Target, a nucleotidyltransferase from Ignavibacteriota (possibly one domain of it): MAEIPDNVKNIIEKLISKLEINQIRIDKAILFGSYAEGKYDEWSDIDLALVSKDFSGSRFYDNLKVLDAALDIDSGISPMTYLPDDFTPDNLFVRDILRKGIQIR

Starting nanobody: QVQLVESGGGLVQAGGTLKLSCAASGSTFGIYRMAWYRQAPGKQRELVASITPNGLTRYADSVKGRFTISKDNAENTLYLRMNSLKPEDTAVYYCKAHQLESDYPYRYWGQGTQVTVSS

Structure prediction before any mutation:
């Protein structure tokens, strides 16, 4: 089981808390990409899948909302936002996230 | 799909000013989070500044108050104005684009432009 650096886990938890204060309940948060695969360095993006029924369904708008919430936390957060109905194995990218990712929530 | 080309680097005296440009081709600039990174010899690449599609900016503490990131969506060009340059700002500066609209988080990097600040 891959170990996540403590600072990365802390960054993600701060982001989730800020989103929930702003009325965006996070149903799932899954770390993927280099951090999930243990291939990261200090400047790697934090690739984070976020699933919420409170998202609008516009990935551009929802991703920007997450980036705004992350403003004072970490600029390296790379969100992929989903409505629950869109976060299924039918999507090959989502299938990879489910297979390789590390679920934080 | 997107190509990024940096320019404007060079040799400058400490206390001087440079303006870096990053020209983008192949896509609409307004859907990207844009950033400048730099890498000094023997060091890891670090974030310098970033700007969201709606204009929110962030700066590394080491450059805050001295550097200004901006963009021109009509020209598909990202800028970094660097004032009060110090020898520790010597690095290769890279432009990065992160697409926010796609089903996949595409990221693109430029080839870099060298900035050298002499004391």
């Amino acid at each position: 089981m891959a170990e996540i650096p403590d600072n990365v886990k802390n960054i993600i938890e701060k982001l989730i808390s800020k989103l929930e204060i702003n009325q965006i309940r996070i149903d799932k948060a899954i770390l993927f990409g280099s951090y999930a695969e243990g291939k990261y360095d200090e400047w790697s993006d934090i690739d984070l899948a976020l699933v919420s029924k409170d998202f609008s369904g516009s990935r551009f708008y929802d991703n920007l909302k997450v980036l705004d919430a992350a403003l004072d936390i970490d600029s390296g957060i790379s969100p992929m936002t989903y409505l629950p109905d869109d976060f299924t194995p039918d999507n090959l990218f989502v299938r990879d996230i489910l297979r390789k990712g590390i679920q934080i929530r | 799909q997107v190509q990024l080309v940096e320019s404007g680097g060079g040799l400058v005296q400490a206390g001087g000013t440079l303006k870096l440009s990053c020209a983008a081709s192949g896509s609409t600039f307004g859907i990207y989070r844009m950033a400048w990174y730099r890498q000094a010899p023997g060091k890891q690449r670090e974030l310098v500044a970033s700007i969201t599609p709606n204009g929110l900016t962030r700066y590394a503490d080491s450059v805050k108050g001295r550097f200004t990131i901006s963009k021109d969506n009509a020209e598909n060009t990202l800028y970094l104005r660097m004032n009060s340059l110090k020898p520790e700002d010597t690095a290769v500066y890279y432009c990065k684009a992160h697409q926010l609209e796609s089903d996949y988080p595409y990221r693109y990097w430029g080839q870099g432009t060298q900035v050298t600040v002499s004391s």

The site combined a largely hydrophobic helical face of the target (R59, F60, N63, L64, L67, D68, L71), strand residues D47 and I77 to M80, and outlying positions including W43, D45, S75, N91 and F93. All structures and binding effects here were predicted by computation, and none was measured. Numbering runs sequentially along each chain, without an antibody scheme. Swaps always refer to the nanobody, and each variant was compared with the template, the best design up to that point.

The run began in CDR3 with E101D/S102I, where E101 lay against target F60 and S102 grazed R59 and M80. This variant was expected to be a weaker binder. It had no reliable pose, so lost reach at 101 and added bulk at 102 could not be told apart.

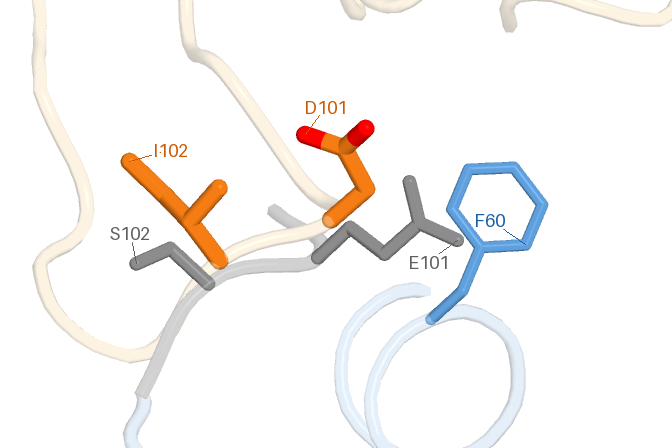
E101D/S102I near target F60, with old side chains gray, new ones orange and target residues blue. Only one of the repeated predictions is pictured each time, with dashes for its possible hydrogen bonds; the description keeps to bonds found in a majority of the models.

R33N/P53I/R107S touched all three CDRs. R33 met target L67 and hydrogen-bonded to the S75 and I77 backbone, P53 rested on F60 and L64, and R107 formed salt bridges with D45 and D47. The prediction was for weaker binding, with no trustworthy placement. Serine cannot form those salt bridges, making it one plausible culprit.

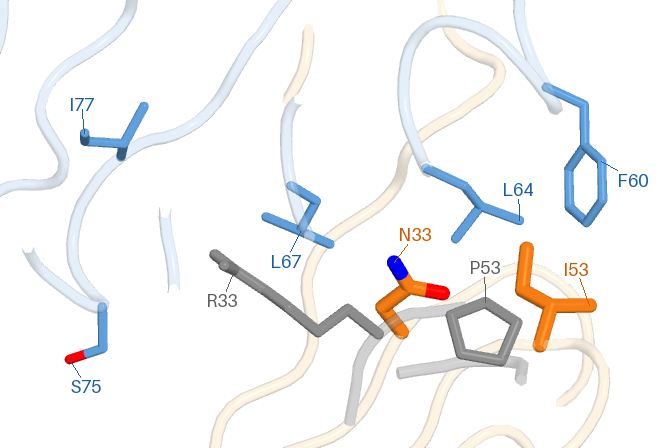
R33N and P53I with target F60, L64, L67, S75 and I77.

S102P/Y104L replaced the lightly engaged serine and the tyrosine that leaned on target F93. It too was expected to bind more weakly, and its pose was uncertain. Proline may have constrained the loop, or leucine may have made a poorer partner for F93.

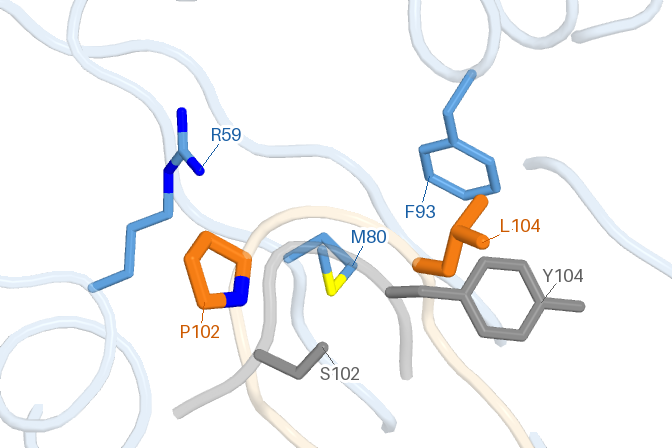
S102P/Y104L with target R59, M80 and F93.

P53V/L100K altered two residues lying on target F60 and L64; L100 also reached L67 and hydrogen-bonded to N63 through its backbone. A weaker binder was expected. No dependable pose emerged, but a charged lysine would presumably be costly on so greasy a surface.

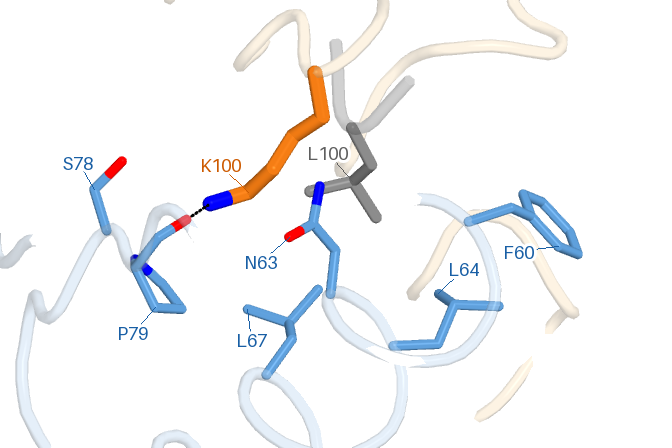
L100K with target F60, N63, L64, L67, S78 and P79.

In I31V/P105D, CDR1 residue I31 had only brushed target F60, whereas P105 sat against M80 and F93. Predicted binding fell, and the complex could not be modelled with confidence. Placing a carboxylate against those nonpolar side chains seemed the likelier cause.

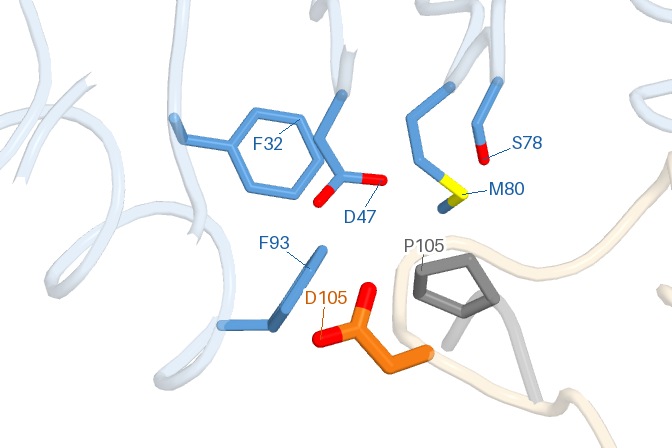
P105D, laid onto the earlier design's pose, with target F32, D47, S78, M80 and F93.

L56I/S102R changed the CDR2 leucine beside target D68 and the serine near R59. The variant was expected to be a weaker binder, again without a convincing pose. Repulsion between the new arginine and target R59 was one possibility. The starting design remained the template.

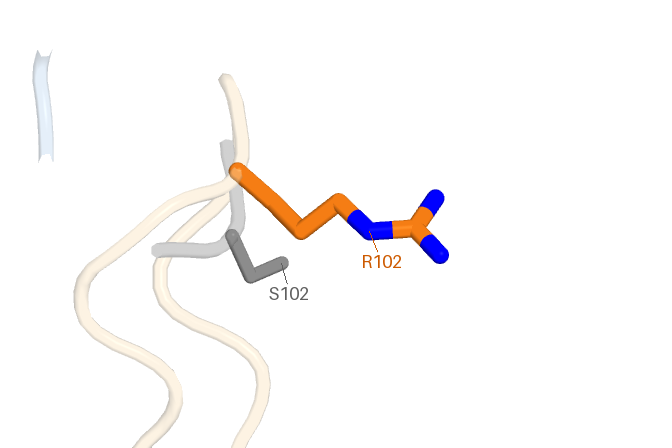
S102R, with no target residue close enough to draw.

R33F/D103I removed two charges: the arginine bonded to the target's S75 and I77 backbone, and an aspartate paired with target R59. This was expected to be a stronger binder, and it became the template. F33 covered target L67 and L71, while I103 lay against R59 and Y82, with a backbone hydrogen bond to the latter. Framework Y37 also engaged target S75. Burying more nonpolar surface apparently outweighed the lost polar bonds.

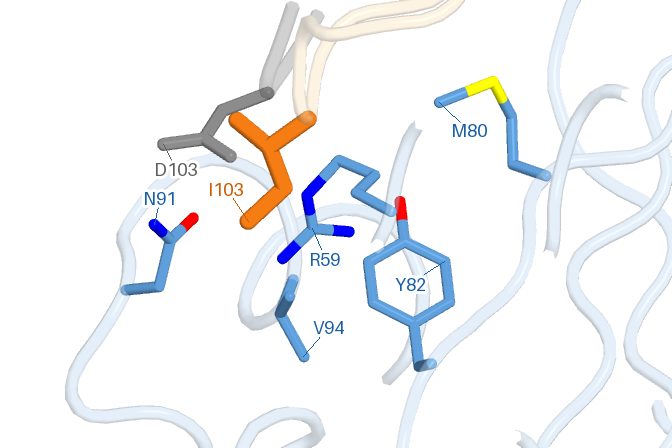
D103I with target R59, M80, Y82, N91 and V94.

Next came R58N/S102M. In the template, CDR2 residue R58 formed salt bridges with target D68 and D72 and lay along L71, while S102 remained peripheral. Binding was predicted to weaken. N58 scarcely reached L71, M102 found no firm contact, and I103 no longer rested on target Y82, so the salt bridges seemed to have gone without adequate compensation.

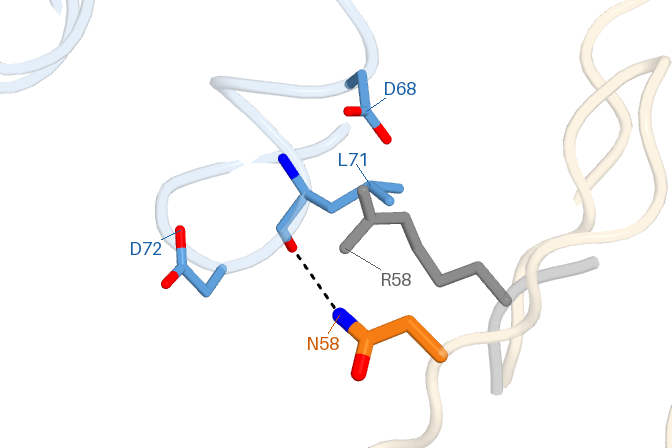
R58N with target D68, L71 and D72.

L100W/S102D enlarged the leucine seated on target F60, N63 and L64, and put an acid near R59. The result was expected to be a far weaker binder, with no credible pose. Tryptophan may have been too large for the leucine's place, although the aspartate could have contributed.

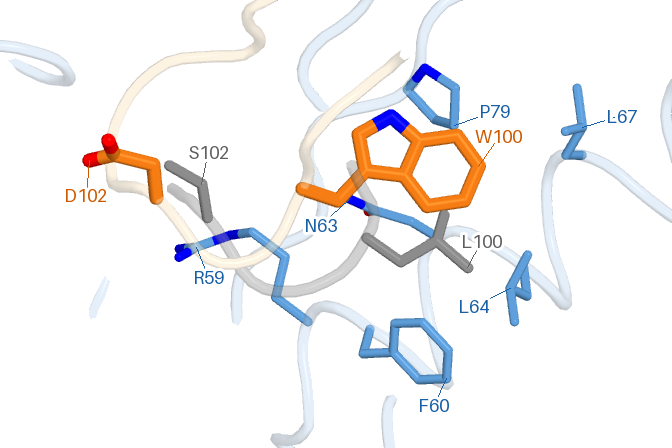
L100W/S102D with target R59, F60, N63, L64, L67 and P79.

H98R/P105M replaced a CDR3 histidine touching target L67 and S78, and the proline lying on target F32, M80 and F93. Expected to bind more strongly, it took over as the template. R98 hydrogen-bonded to the target's P79 backbone, M105 settled on S78 and M80, and R107 regained a hydrogen bond to S78. Both longer side chains may have fitted the strand better.

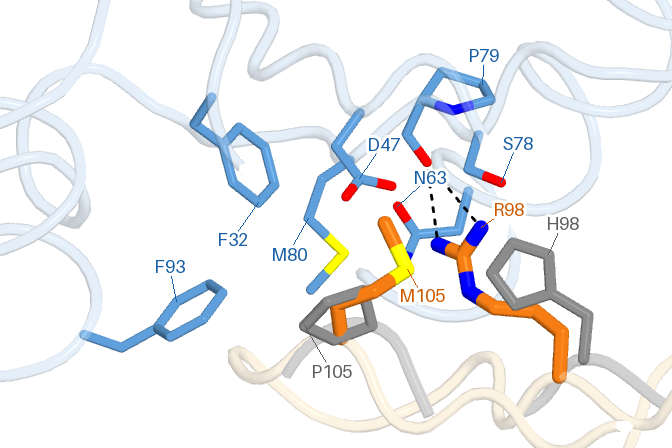
H98R/P105M with target F32, D47, N63, S78, P79, M80 and F93.

F33R/I103L restored arginine where phenylalanine covered target L67 and L71, and changed the isoleucine held against R59 and Y82. A much weaker binder was expected. R33 kept L67 but missed L71, and L103 made only glancing contacts, without the backbone bond to Y82. Either loss of packing could have accounted for the drop.

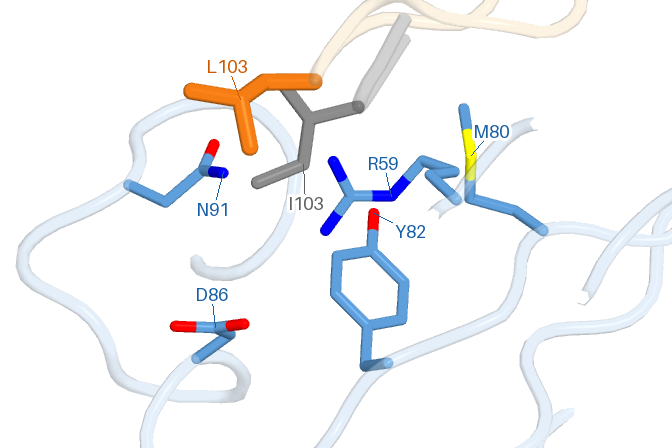
I103L with target R59, M80, Y82, D86 and N91.

R98G/I103V/Y104S trimmed three CDR3 residues, which had engaged the target's P79 backbone, R59 with Y82, and F93, respectively. This variant was also expected to be far weaker. G98 and S104 held no lasting contact, V103 only skimmed the surface, and M105 left target S78. The loop had probably lost too many supports at once.

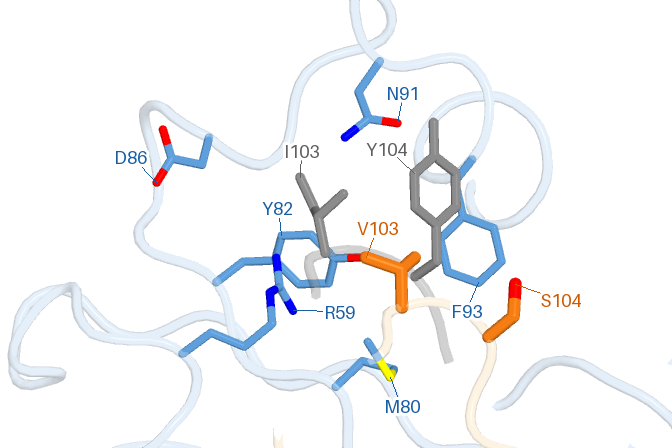
I103V and Y104S with target R59, M80, Y82, D86, N91 and F93.

S102R/I103D paired arginine at the marginal serine position with a return to aspartate where isoleucine met target R59 and Y82. The computed outcome was a weaker binder. D103 recovered the salt bridge to R59 and hydrogen-bonded to N91, while R102 added nothing firm. Those bonds perhaps failed to repay the cost of desolvating a charge, though the arginine may have shared the blame.

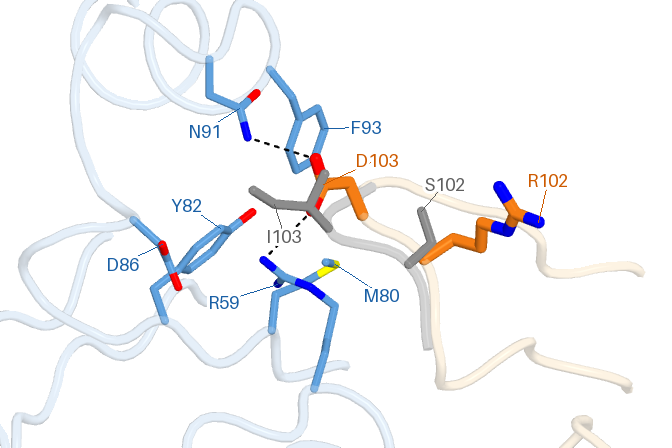
S102R/I103D with target R59, M80, Y82, D86, N91 and F93.

P53A/L56I/R58A reworked CDR2, where P53 touched target F60, L56 had no persistent contact, and R58 was paired with D68 and D72. It was expected to be a far stronger binder and became the new template. The pose shifted, bringing A53 onto target L64, I56 onto D68 and L71, A58 onto L71, and nanobody Y32 onto F60 and L67. Smaller side chains may have let the loop settle against the helix. The R58 salt bridges were evidently dispensable, suggesting that the earlier asparagine variant had suffered because nothing made up for them.

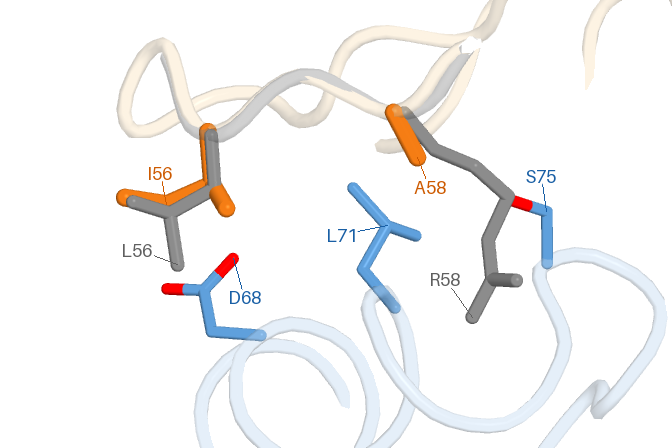
L56I and R58A, with the old binder laid onto the new pose, beside target D68, L71 and S75.

S102R/Y104W changed the serine still grazing target R59 and the tyrosine on F93. Weaker binding was predicted. W104 reached target L92 as well as F93 and R102 stayed marginal, while F33 lost target S75 and framework W109 lost target W43. The local contacts offered no clear explanation.

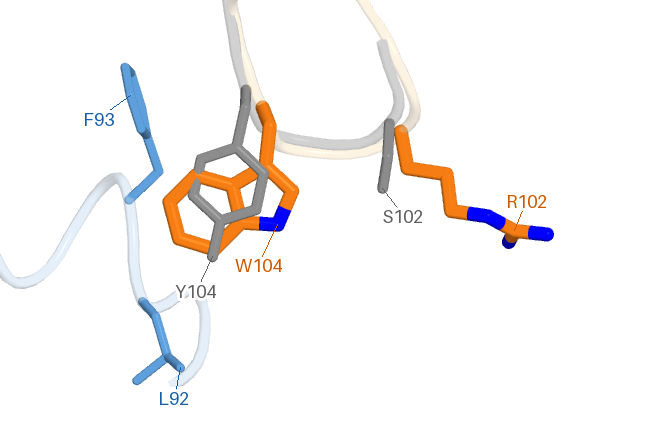
S102R/Y104W with target L92 and F93.

Y32V/I103Q replaced the CDR1 tyrosine on target F60 and L67, and the isoleucine that now lay on N91 and F93. The variant was expected to be a stronger binder and was kept. V32 preserved both hydrophobic contacts, Q103 hydrogen-bonded to target N91, and nanobody N54, R98 and L100 gained contacts with target D68, D45 and N63, respectively. Valine may have allowed closer seating, while glutamine offered a polar bond without a charge.

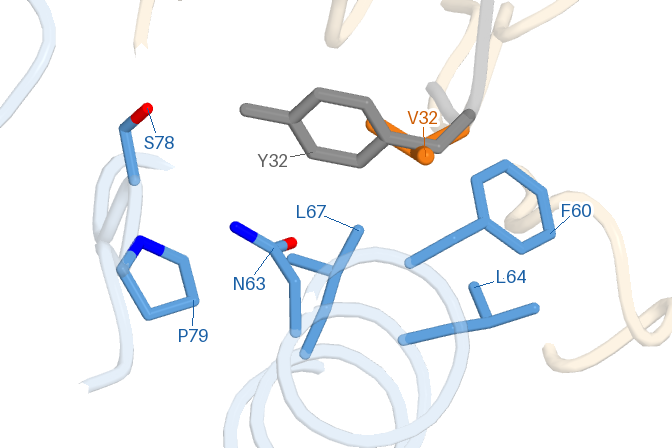
Y32V with target F60, N63, L64, L67, S78 and P79.

That variant was the best of the run. Carrying Y32V/R33F/P53A/L56I/R58A/H98R/D103Q/P105M, it had a confidently modelled interface and was expected to be a far stronger binder than the starting nanobody.

Final sequence: QVQLVESGGGLVQAGGTLKLSCAASGSTFGIVFMAWYRQAPGKQRELVASITANGITAYADSVKGRFTISKDNAENTLYLRMNSLKPEDTAVYYCKARQLESQYMYRYWGQGTQVTVSS

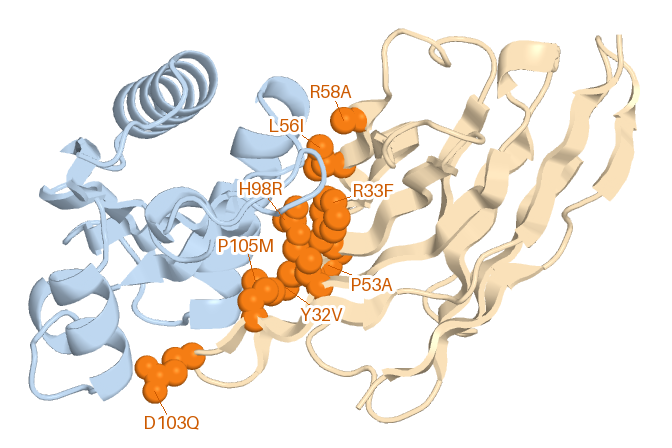
The final complex, with the target pale blue, the nanobody pale orange and side chains that differ from the start as orange spheres.

Since swaps always came in groups, individual preferences remain inferences. Against target F60, L64, L67 and L71, the predictions favored nonpolar cover from nanobody V32, F33 and L100 and a compact CDR2 with A53, I56 and A58, while T52 and N54 hydrogen-bonded to target D68. They favored basic residues at 96, 98 and 107 facing the target's acidic D45 and D47, tyrosine at 104 on F93, and neutral glutamine at 103 beside N91. Framework Y37, Q44, R45 and W109 enclosed target W43. The changes to avoid were those seen only in variants predicted to be weaker: lysine or tryptophan at 100, aspartate at 105, stripping the side chain from 98 or 107, and every replacement tried for S102 or Y104.